The target is a class IV adenylate cyclase from Acidobacteriota.

Here is its sequence: MSGSNREVEVKLRFDSPEDALKRLGSVGAVESTPRSFEDNILFDRAHDPLHQTRRALRLRRVGDRAVVTYKGPLEGDHRYKVRVEHETAVDDGDAAERILHALGYEPHWRYQKYRTEFSLGALHVCLDETPLGCFVELEGAPDEIDRAAERLGFSVDDYVTASYRKLLELEAGRQGRRPWDLLFEPEDATS

And here is the minibinder we start from: MTEEERLKKRRSALQKEVAEILQEAENNPDMSLEEIARAGRRVERLWEAIEEVRRLIREVRRAAS

Backbone model:
């Protein structure tokens, strides 16, 4: 299947991964990818910066695997996060990074999370454990997203469409700090 | 309206306010440091209020079982 799709998604904030797992199980979500550590770098450039039009370019590392993702500008109604997405795995993440650098891109933000993936009907569902909290992402058709969210105890008013980068900017601002990379503490990274 | 229904409406109103703040912030790449700090403090207070309402809903459900 092509790695080029129009992404429609929302985030739902949960109190804990344990609560999210329980509620996902109760609605029949089936694990499709076990919990994995993701190390993500967003790249940007000085000329025609991607962030100013809400575009993104990401290199994700999961173990020895690497995936490059481009996300186009946000589209449509503000209820869902909607954008074109082009994504492909690459054999050599370091080489991909060097290619991006040669084209004028530099690392601008790094974030880590643990992700567990599920299917729920036609939806792609991700449980994300981040240093900013626990989120479930629902990706798929808008009406399927809404039905699944309702079964999980949420309504449209609960949808979070902000990126993890924006969430970190707000937290850093609250703390009177410059935005930082969203990384797990070394102690938290051990079992 | 039951106490649980009242609490759920309160939760929804708080969550809507958070969503609006986050959406506005996502749509404004030129926020000043002061605007970012104010939004961050507001969101944190709202998330804390949401957590308290969720705790109260759990207590009401437990008491009714």
């Amino acid at each position: 299947m092509s790695g080029s799709n129009r992404e429609v998604e929302v985030k739902l904030r949960f109190d804990s991964p344990e609560d999210a797992l329980k509620r996902l199980g109760s609605v029949g979500a089936v694990e499709s990818t076990p919990r994995s550590f993701e190390d993500n770098i967003l790249f940007d450039r000085a000329h025609d910066p991607l962030h100013q039009t809400r575009r993104a370019l990401r290199l994700r590392r999961v173990g020895d695997r690497a995936v490059v993702t481009y996300k186009g500008p946000l589209e449509g109604d503000h209820r869902y996060k909607v954008r074109v997405e082009h994504e492909t795995a690459v054999d050599d993440g370091d080489a991909a990074e060097r290619i991006l650098h040669a084209l004028g891109y530099e690392p601008h933000w790094r974030y880590q999370k643990y992700r567990t993936e599920f299917s729920l009907g036609a939806l792609h569902v991700c449980l994300d454990e981040t240093p900013l909290g626990c989120f479930v992402e629902l990706e798929g058709a808008p009406d399927e997203i809404d039905r699944a969210a309702e079964r999980l105890g949420f309504s449209v008013d609960d949808y979070v469409t902000a990126s993890y980068r924006k969430l970190l900017e707000l937290e850093a601002g609250r703390q009177g700090r410059r935005p930082w990379d969203l990384l797990f503490e070394p102690e938290d990274a051990t079992s | 309206m039951t106490e649980e229904e009242r609490l759920k409406k309160r939760r929804s109103a708080l969550q809507k306010e958070v969503a609006e703040i986050l959406q506005e912030a996502e749509n404004n790449p030129d926020m000043s440091l002061e605007e970012i700090a104010r939004a961050g403090r507001r969101v944190e207070r709202l998330w804390e209020a949401i957590e308290e309402v969720r705790r109260l809903i759990r207590e009401v459900r437990r008491a009714a079982s």

Every structure and binding effect we discuss is computed, not measured.

## Variant 1: Leu22Phe

We begin in the binder's first helix, where Leu22 rests against the target's Ala162. Leu22Phe keeps the position hydrophobic but brings in an aromatic ring.

Predicted affinity decreases, so the starting design remains our parent, the design we build on. The variant cannot be placed reliably on the target, which leaves us no new contacts to inspect. One possibility is that the rigid ring needs more room than this spot offers.

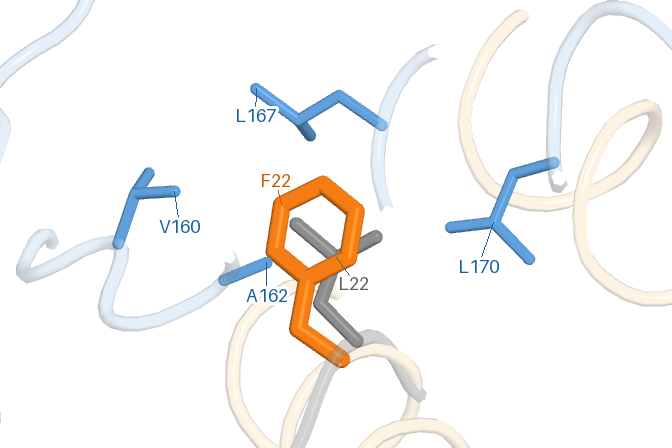
Leu22Phe, with the old side chain in gray, the new one in orange, and the target's Val160, Ala162, Leu167 and Leu170 in blue. These views use one predicted model apiece and draw its polar contacts as dashes; some don't hold up in repeat predictions, and the text doesn't count them.

## Variant 2: Ala37Asp

Over in the second helix, the binder's Ala37 lies against the target's Gly173. Ala37Asp adds a negatively charged group to that small side chain.

The substitution is expected to hurt, and we keep alanine. The modelled complex is too uncertain to show where the aspartate goes. But glycine lets a neighbour come very close to the backbone, and a carboxylate there might have to shed water without finding a partner.

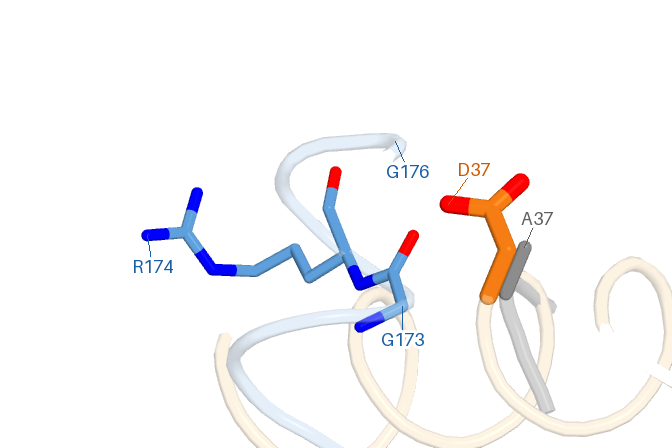
Ala37Asp, shown with the target's Gly173, Arg174 and Gly176.

## Variant 3: Ala25Met

Ala25, in the binder's first helix, touches the target's Lys166 and hydrogen-bonds to it through its own backbone. Ala25Met introduces a long, flexible, nonpolar side chain.

This variant underperforms the parent in silico and is dropped. No trustworthy arrangement of the two proteins emerges, so we can only infer that the extra length interferes with the close approach a backbone hydrogen bond requires.

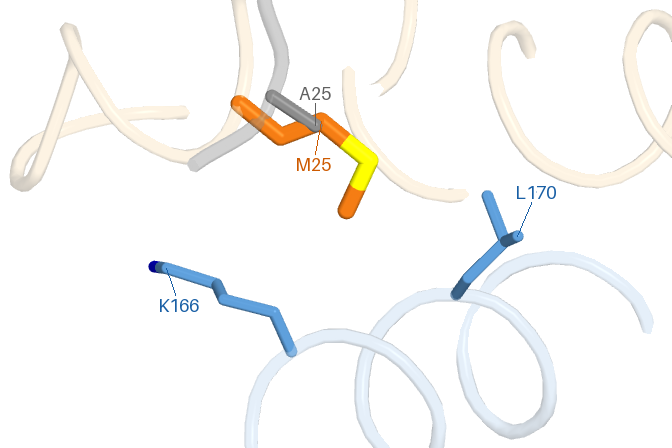
Ala25Met beside the target's Lys166 and Leu170.

## Variant 4: Gln15Ser

Earlier in the same helix, the binder's Gln15 contacts the target's Asp157 and Asp158, with a hydrogen bond to the latter. Gln15Ser shortens the side chain while keeping it polar.

Predicted affinity increases sharply, and this becomes the parent. Notice that serine keeps both contacts and the hydrogen bond. What is new lies elsewhere: the binder's Arg11 forms a salt bridge with the target's Asp158, and the binder's Trp47 meets the target's Phe135. A compact hydroxyl may satisfy this acidic loop while letting the helices settle more comfortably.

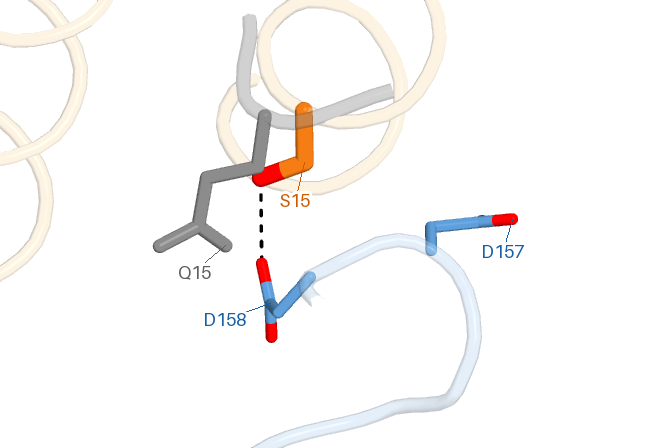
Gln15Ser with the target's Asp157 and Asp158.

## Variant 5: Gln23His

With Ser15 now in the binder, we turn to its Gln23, a first-helix residue that only grazes the target's His78. Gln23His replaces the amide with an imidazole ring.

The change is predicted to be neutral, so glutamine stays. Histidine leans on the target's Asp77, and the binder's Lys16 picks up contact with the target's Asp157. Apparently, neither polar side chain gains much over the other along this target loop.

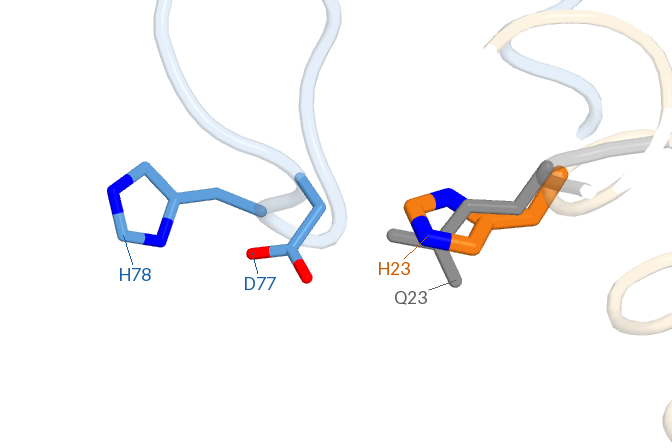
Gln23His alongside the target's Asp77 and His78.

## Variant 6: Glu26Ser

About one turn along, the binder's Glu26 sits against the target's Leu74 in the current parent. Glu26Ser takes away both its charge and its reach.

Predicted affinity is essentially unchanged, and the parent stands. Serine makes only glancing contact with the target's Arg54, Ala162 and Lys166. That suggests the glutamate contributes little on balance.

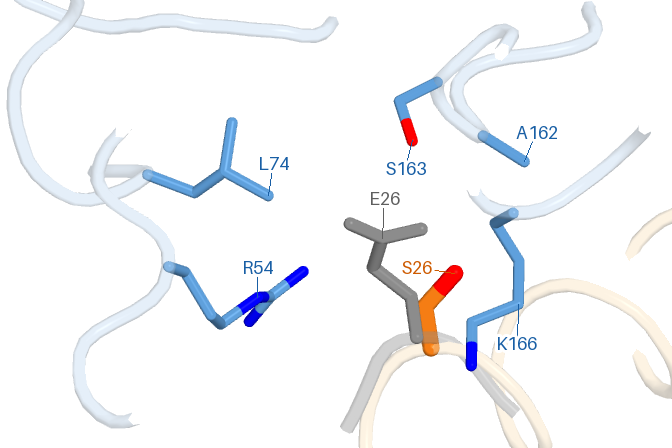
Glu26Ser among the target's Arg54, Leu74, Ala162, Ser163 and Lys166.

## Variant 7: Trp47Ile

Now consider Trp47 in the binder's second helix, which contacts the target's Arg13, Phe135 and Leu167. Trp47Ile exchanges its broad ring system for a smaller, branched hydrophobic group.

The variant comes out far behind in the prediction, and tryptophan is retained. We get no dependable picture of this complex. The likely reason for the loss is that a flat indole can span an arginine and its hydrophobic neighbours, while isoleucine lacks the surface to do so.

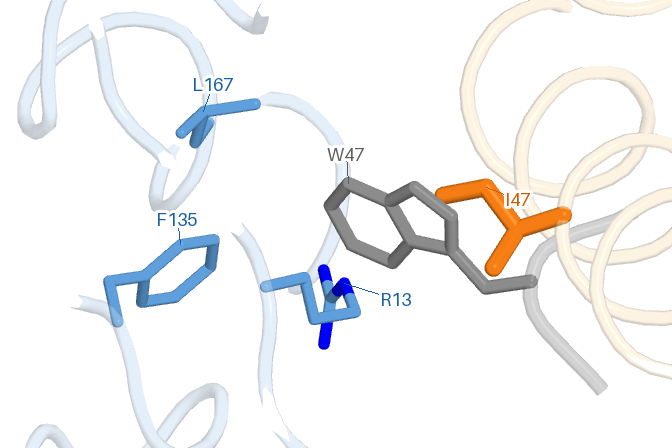
Trp47Ile with the target's Arg13, Phe135 and Leu167.

## Variant 8: Glu51Phe

A turn farther on, the binder's Glu51 makes a salt bridge with the target's Arg13 and also lies near the target's negatively charged Asp15. Glu51Phe puts an uncharged ring in its place.

This one outperforms the parent in silico by a wide margin, so we carry Phe51 forward together with Ser15. The ring lies against both Arg13 and Asp15. It plausibly relieves repulsion from the aspartate while offering the arginine a flat face, though we cannot separate those effects. Elsewhere, the binder's Lys16 gains contact with the target's Asp157, while its Arg11 loses the salt bridge to the target's Asp158 and its Trp47 leaves the target's Leu167.

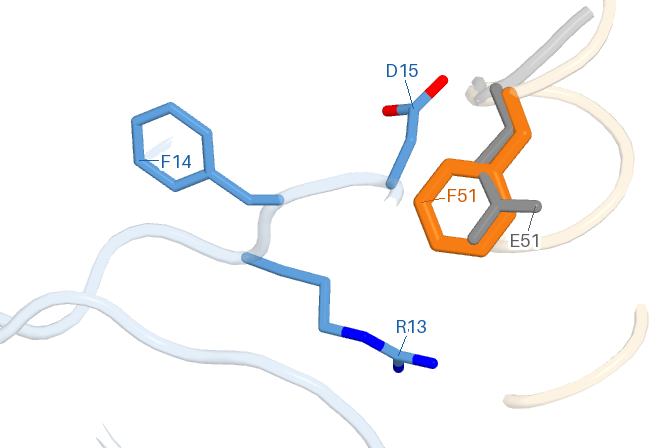
Glu51Phe next to the target's Arg13, Phe14 and Asp15.

## Variant 9: Gly40Gln

Gly40, in the binder's second helix, just brushes the target's Leu170 and Arg174. Gly40Gln adds a long polar side chain where there was none.

The substitution is predicted to be strongly deleterious and is discarded. Yet locally it looks productive: glutamine contacts the target's Leu170, Glu171 and Arg174 and hydrogen-bonds to Glu171, while the binder's Glu44 gains a salt bridge to that same arginine. On the first helix, however, Ala25 loses its packing against the target's Lys166, and Glu26 loses a hydrogen bond to the target's Ser163. Added bulk here may act as a wedge, shifting the binder out of its preferred fit.

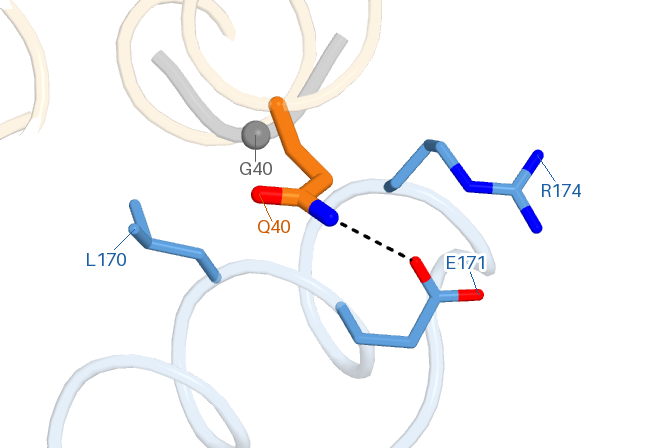
Gly40Gln with the target's Leu170, Glu171 and Arg174.

## Variant 10: Ala49Gln

Ala49 also belongs to the binder's second helix, but it has no lasting contact with the target. Ala49Gln makes it larger and more polar.

The two designs come out level in the prediction, and we stay with alanine. Glutamine finds no consistent partner either. Both residues suit a helix, so away from the interface there is probably little to choose between them.

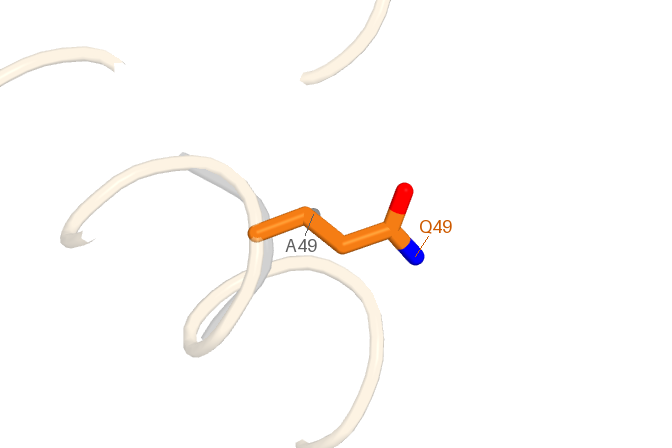
Ala49Gln, with no target residue near enough to be drawn.

## Variant 11: Glu26Asp

We return to the binder's Glu26, which in the present parent touches the target's Leu74 and hydrogen-bonds to the backbone and side chain of the target's Ser163. Glu26Asp keeps the charge on a shorter arm.

This is expected neither to help nor to hurt, and it is not carried forward. Aspartate trades those contacts for a salt bridge with the target's Arg54, and the binder's Phe51 gains contact with the target's Phe14. Taken with the serine result, this suggests a tolerant position where no particular interaction is essential.

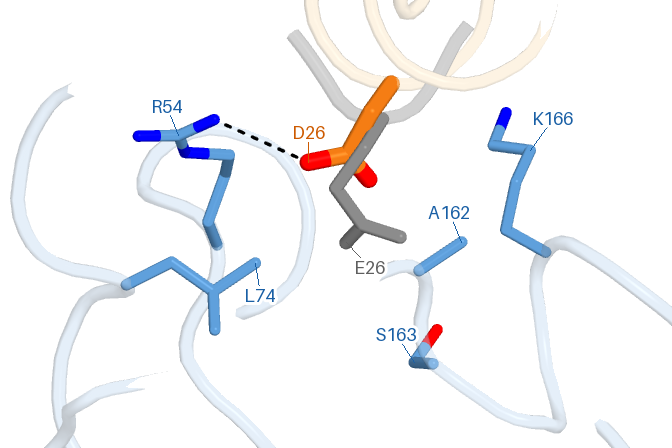
Glu26Asp among the target's Arg54, Leu74, Ala162, Ser163 and Lys166.

## Variant 12: Ile36Tyr

Early in the second helix, the binder's Ile36 nestles against the target's Glu169 and Leu170. Ile36Tyr brings in a longer aromatic side chain with a hydroxyl at its tip.

Predicted affinity decreases steeply, so isoleucine stays. Tyrosine keeps both neighbours and adds hydrogen bonds to the target's Lys166 and Glu169, while the binder's Glu26 loses one to the target's Ser163. Those contacts alone do not explain so large a drop. Perhaps the ring fits against this target helix less well than compact isoleucine does.

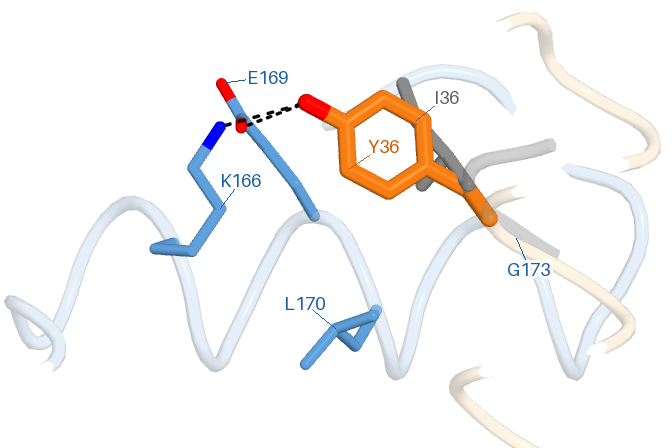
Ile36Tyr beside the target's Lys166, Glu169, Leu170 and Gly173.

## Variant 13: Glu44Tyr

The binder's Glu44, also in the second helix, rests on the target's Arg174, with the like charge of the target's Glu171 close by. Glu44Tyr replaces the acid with an aromatic residue.

The variant comes out behind in the prediction, and glutamate remains. Tyrosine still touches Arg174, and the like-charge pairing is gone, so the contacts offer no clear cause. The negative charge may be useful near the arginine, or the ring may be awkward to accommodate. What is predicted to help at binder position 51 does not transfer to this similar-looking site.

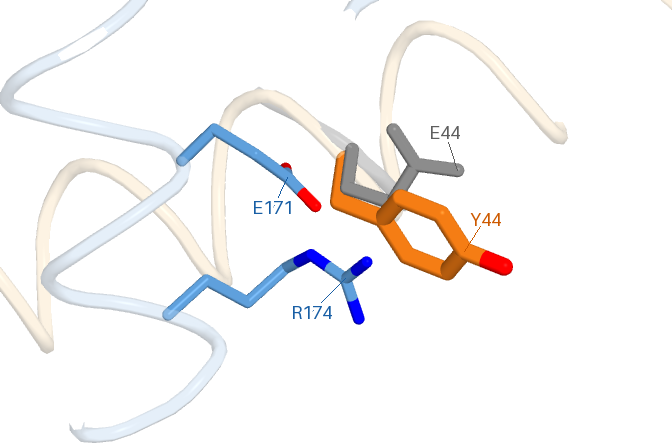
Glu44Tyr with the target's Glu171 and Arg174.

## Variant 14: Ala19Asn

Back in the first helix, the binder's Ala19 makes faint contact with the target's Tyr159. Ala19Asn supplies a small amide.

In silico, it performs about as well as the parent, which we keep. Asparagine hydrogen-bonds to the target's backbone at Asp157 and Tyr159. Those bonds may simply repay the cost of taking the polar groups away from water.

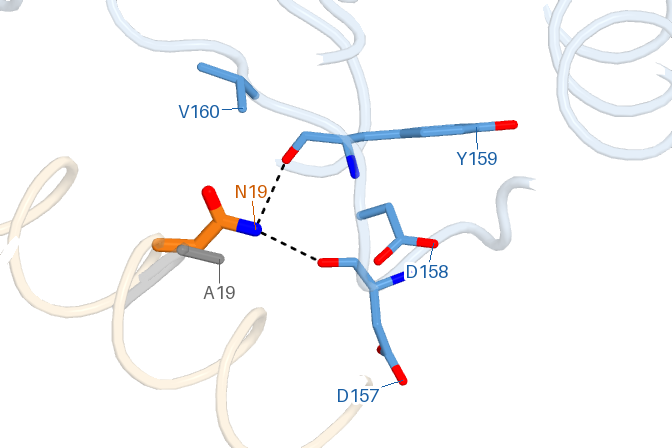
Ala19Asn alongside the target's Asp157, Asp158, Tyr159 and Val160.

## Variant 15: Gly40Ala

Here again is the binder's Gly40, lightly touching the target's Leu170 and Arg174. Gly40Ala adds only a methyl group, a change that generally stabilizes a helix.

The substitution is predicted to be deleterious, and glycine stays. Alanine makes fuller contact with both target residues, but the binder's Arg41 loses its contact with the target's Arg174. Since both alanine and glutamine lower predicted affinity, we can infer that having no side chain here lets the binder lie properly along the target helix.

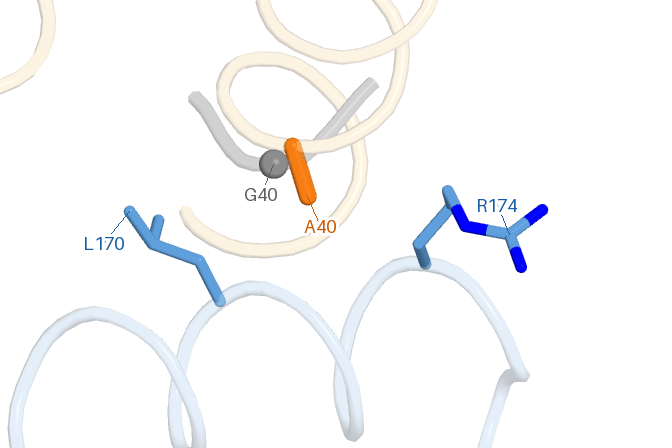
Gly40Ala with the target's Leu170 and Arg174.

## What the predictions favor

The best design overall carries Gln15Ser and Glu51Phe, and its predicted affinity is far above that of the starting design.

Here is its sequence: MTEEERLKKRRSALSKEVAEILQEAENNPDMSLEEIARAGRRVERLWEAIFEVRRLIREVRRAAS

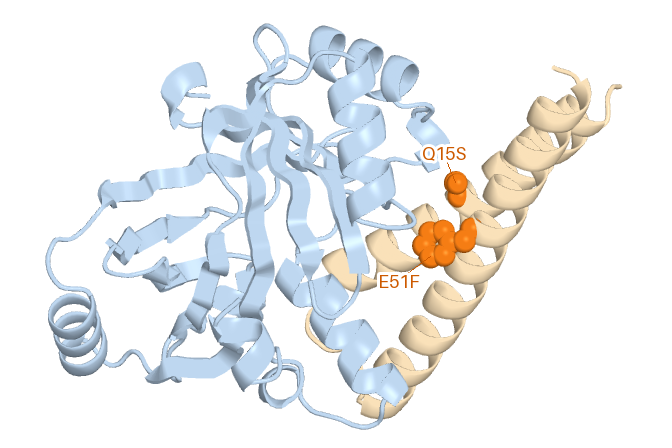
The whole final complex, with the target in pale blue, the binder in pale orange, and the side chains changed by Gln15Ser and Glu51Phe as orange spheres.

So what does this target want? In this confidently modelled complex, the binder presents aromatic rings to the target's Arg13. The predictions favor tryptophan at binder position 47, where it also reaches the target's Phe135, and phenylalanine over an acid at 51. Nearby, the binder's own Arg54 and Arg58 form salt bridges with the target's Asp15, although no variant tests them. Facing the target's Asp157 and Asp158, a small hydrogen-bonding serine is favored at binder position 15.

Along the target's stretch from Ala162 to Arg174, the preference is for a close fit with compact, uncharged binder residues: Leu22, Ala25, Ile36, Ala37 and Gly40. At binder position 44, glutamate is favored over tyrosine, while positions 19, 23, 26 and 49 tolerate the polar substitutions tried without a predicted gain.

The predictions argue against shrinking the binder's Trp47, placing an acid at 37, or adding bulk at 22, 25, 36 or 40, even where the larger side chain offers new hydrogen bonds.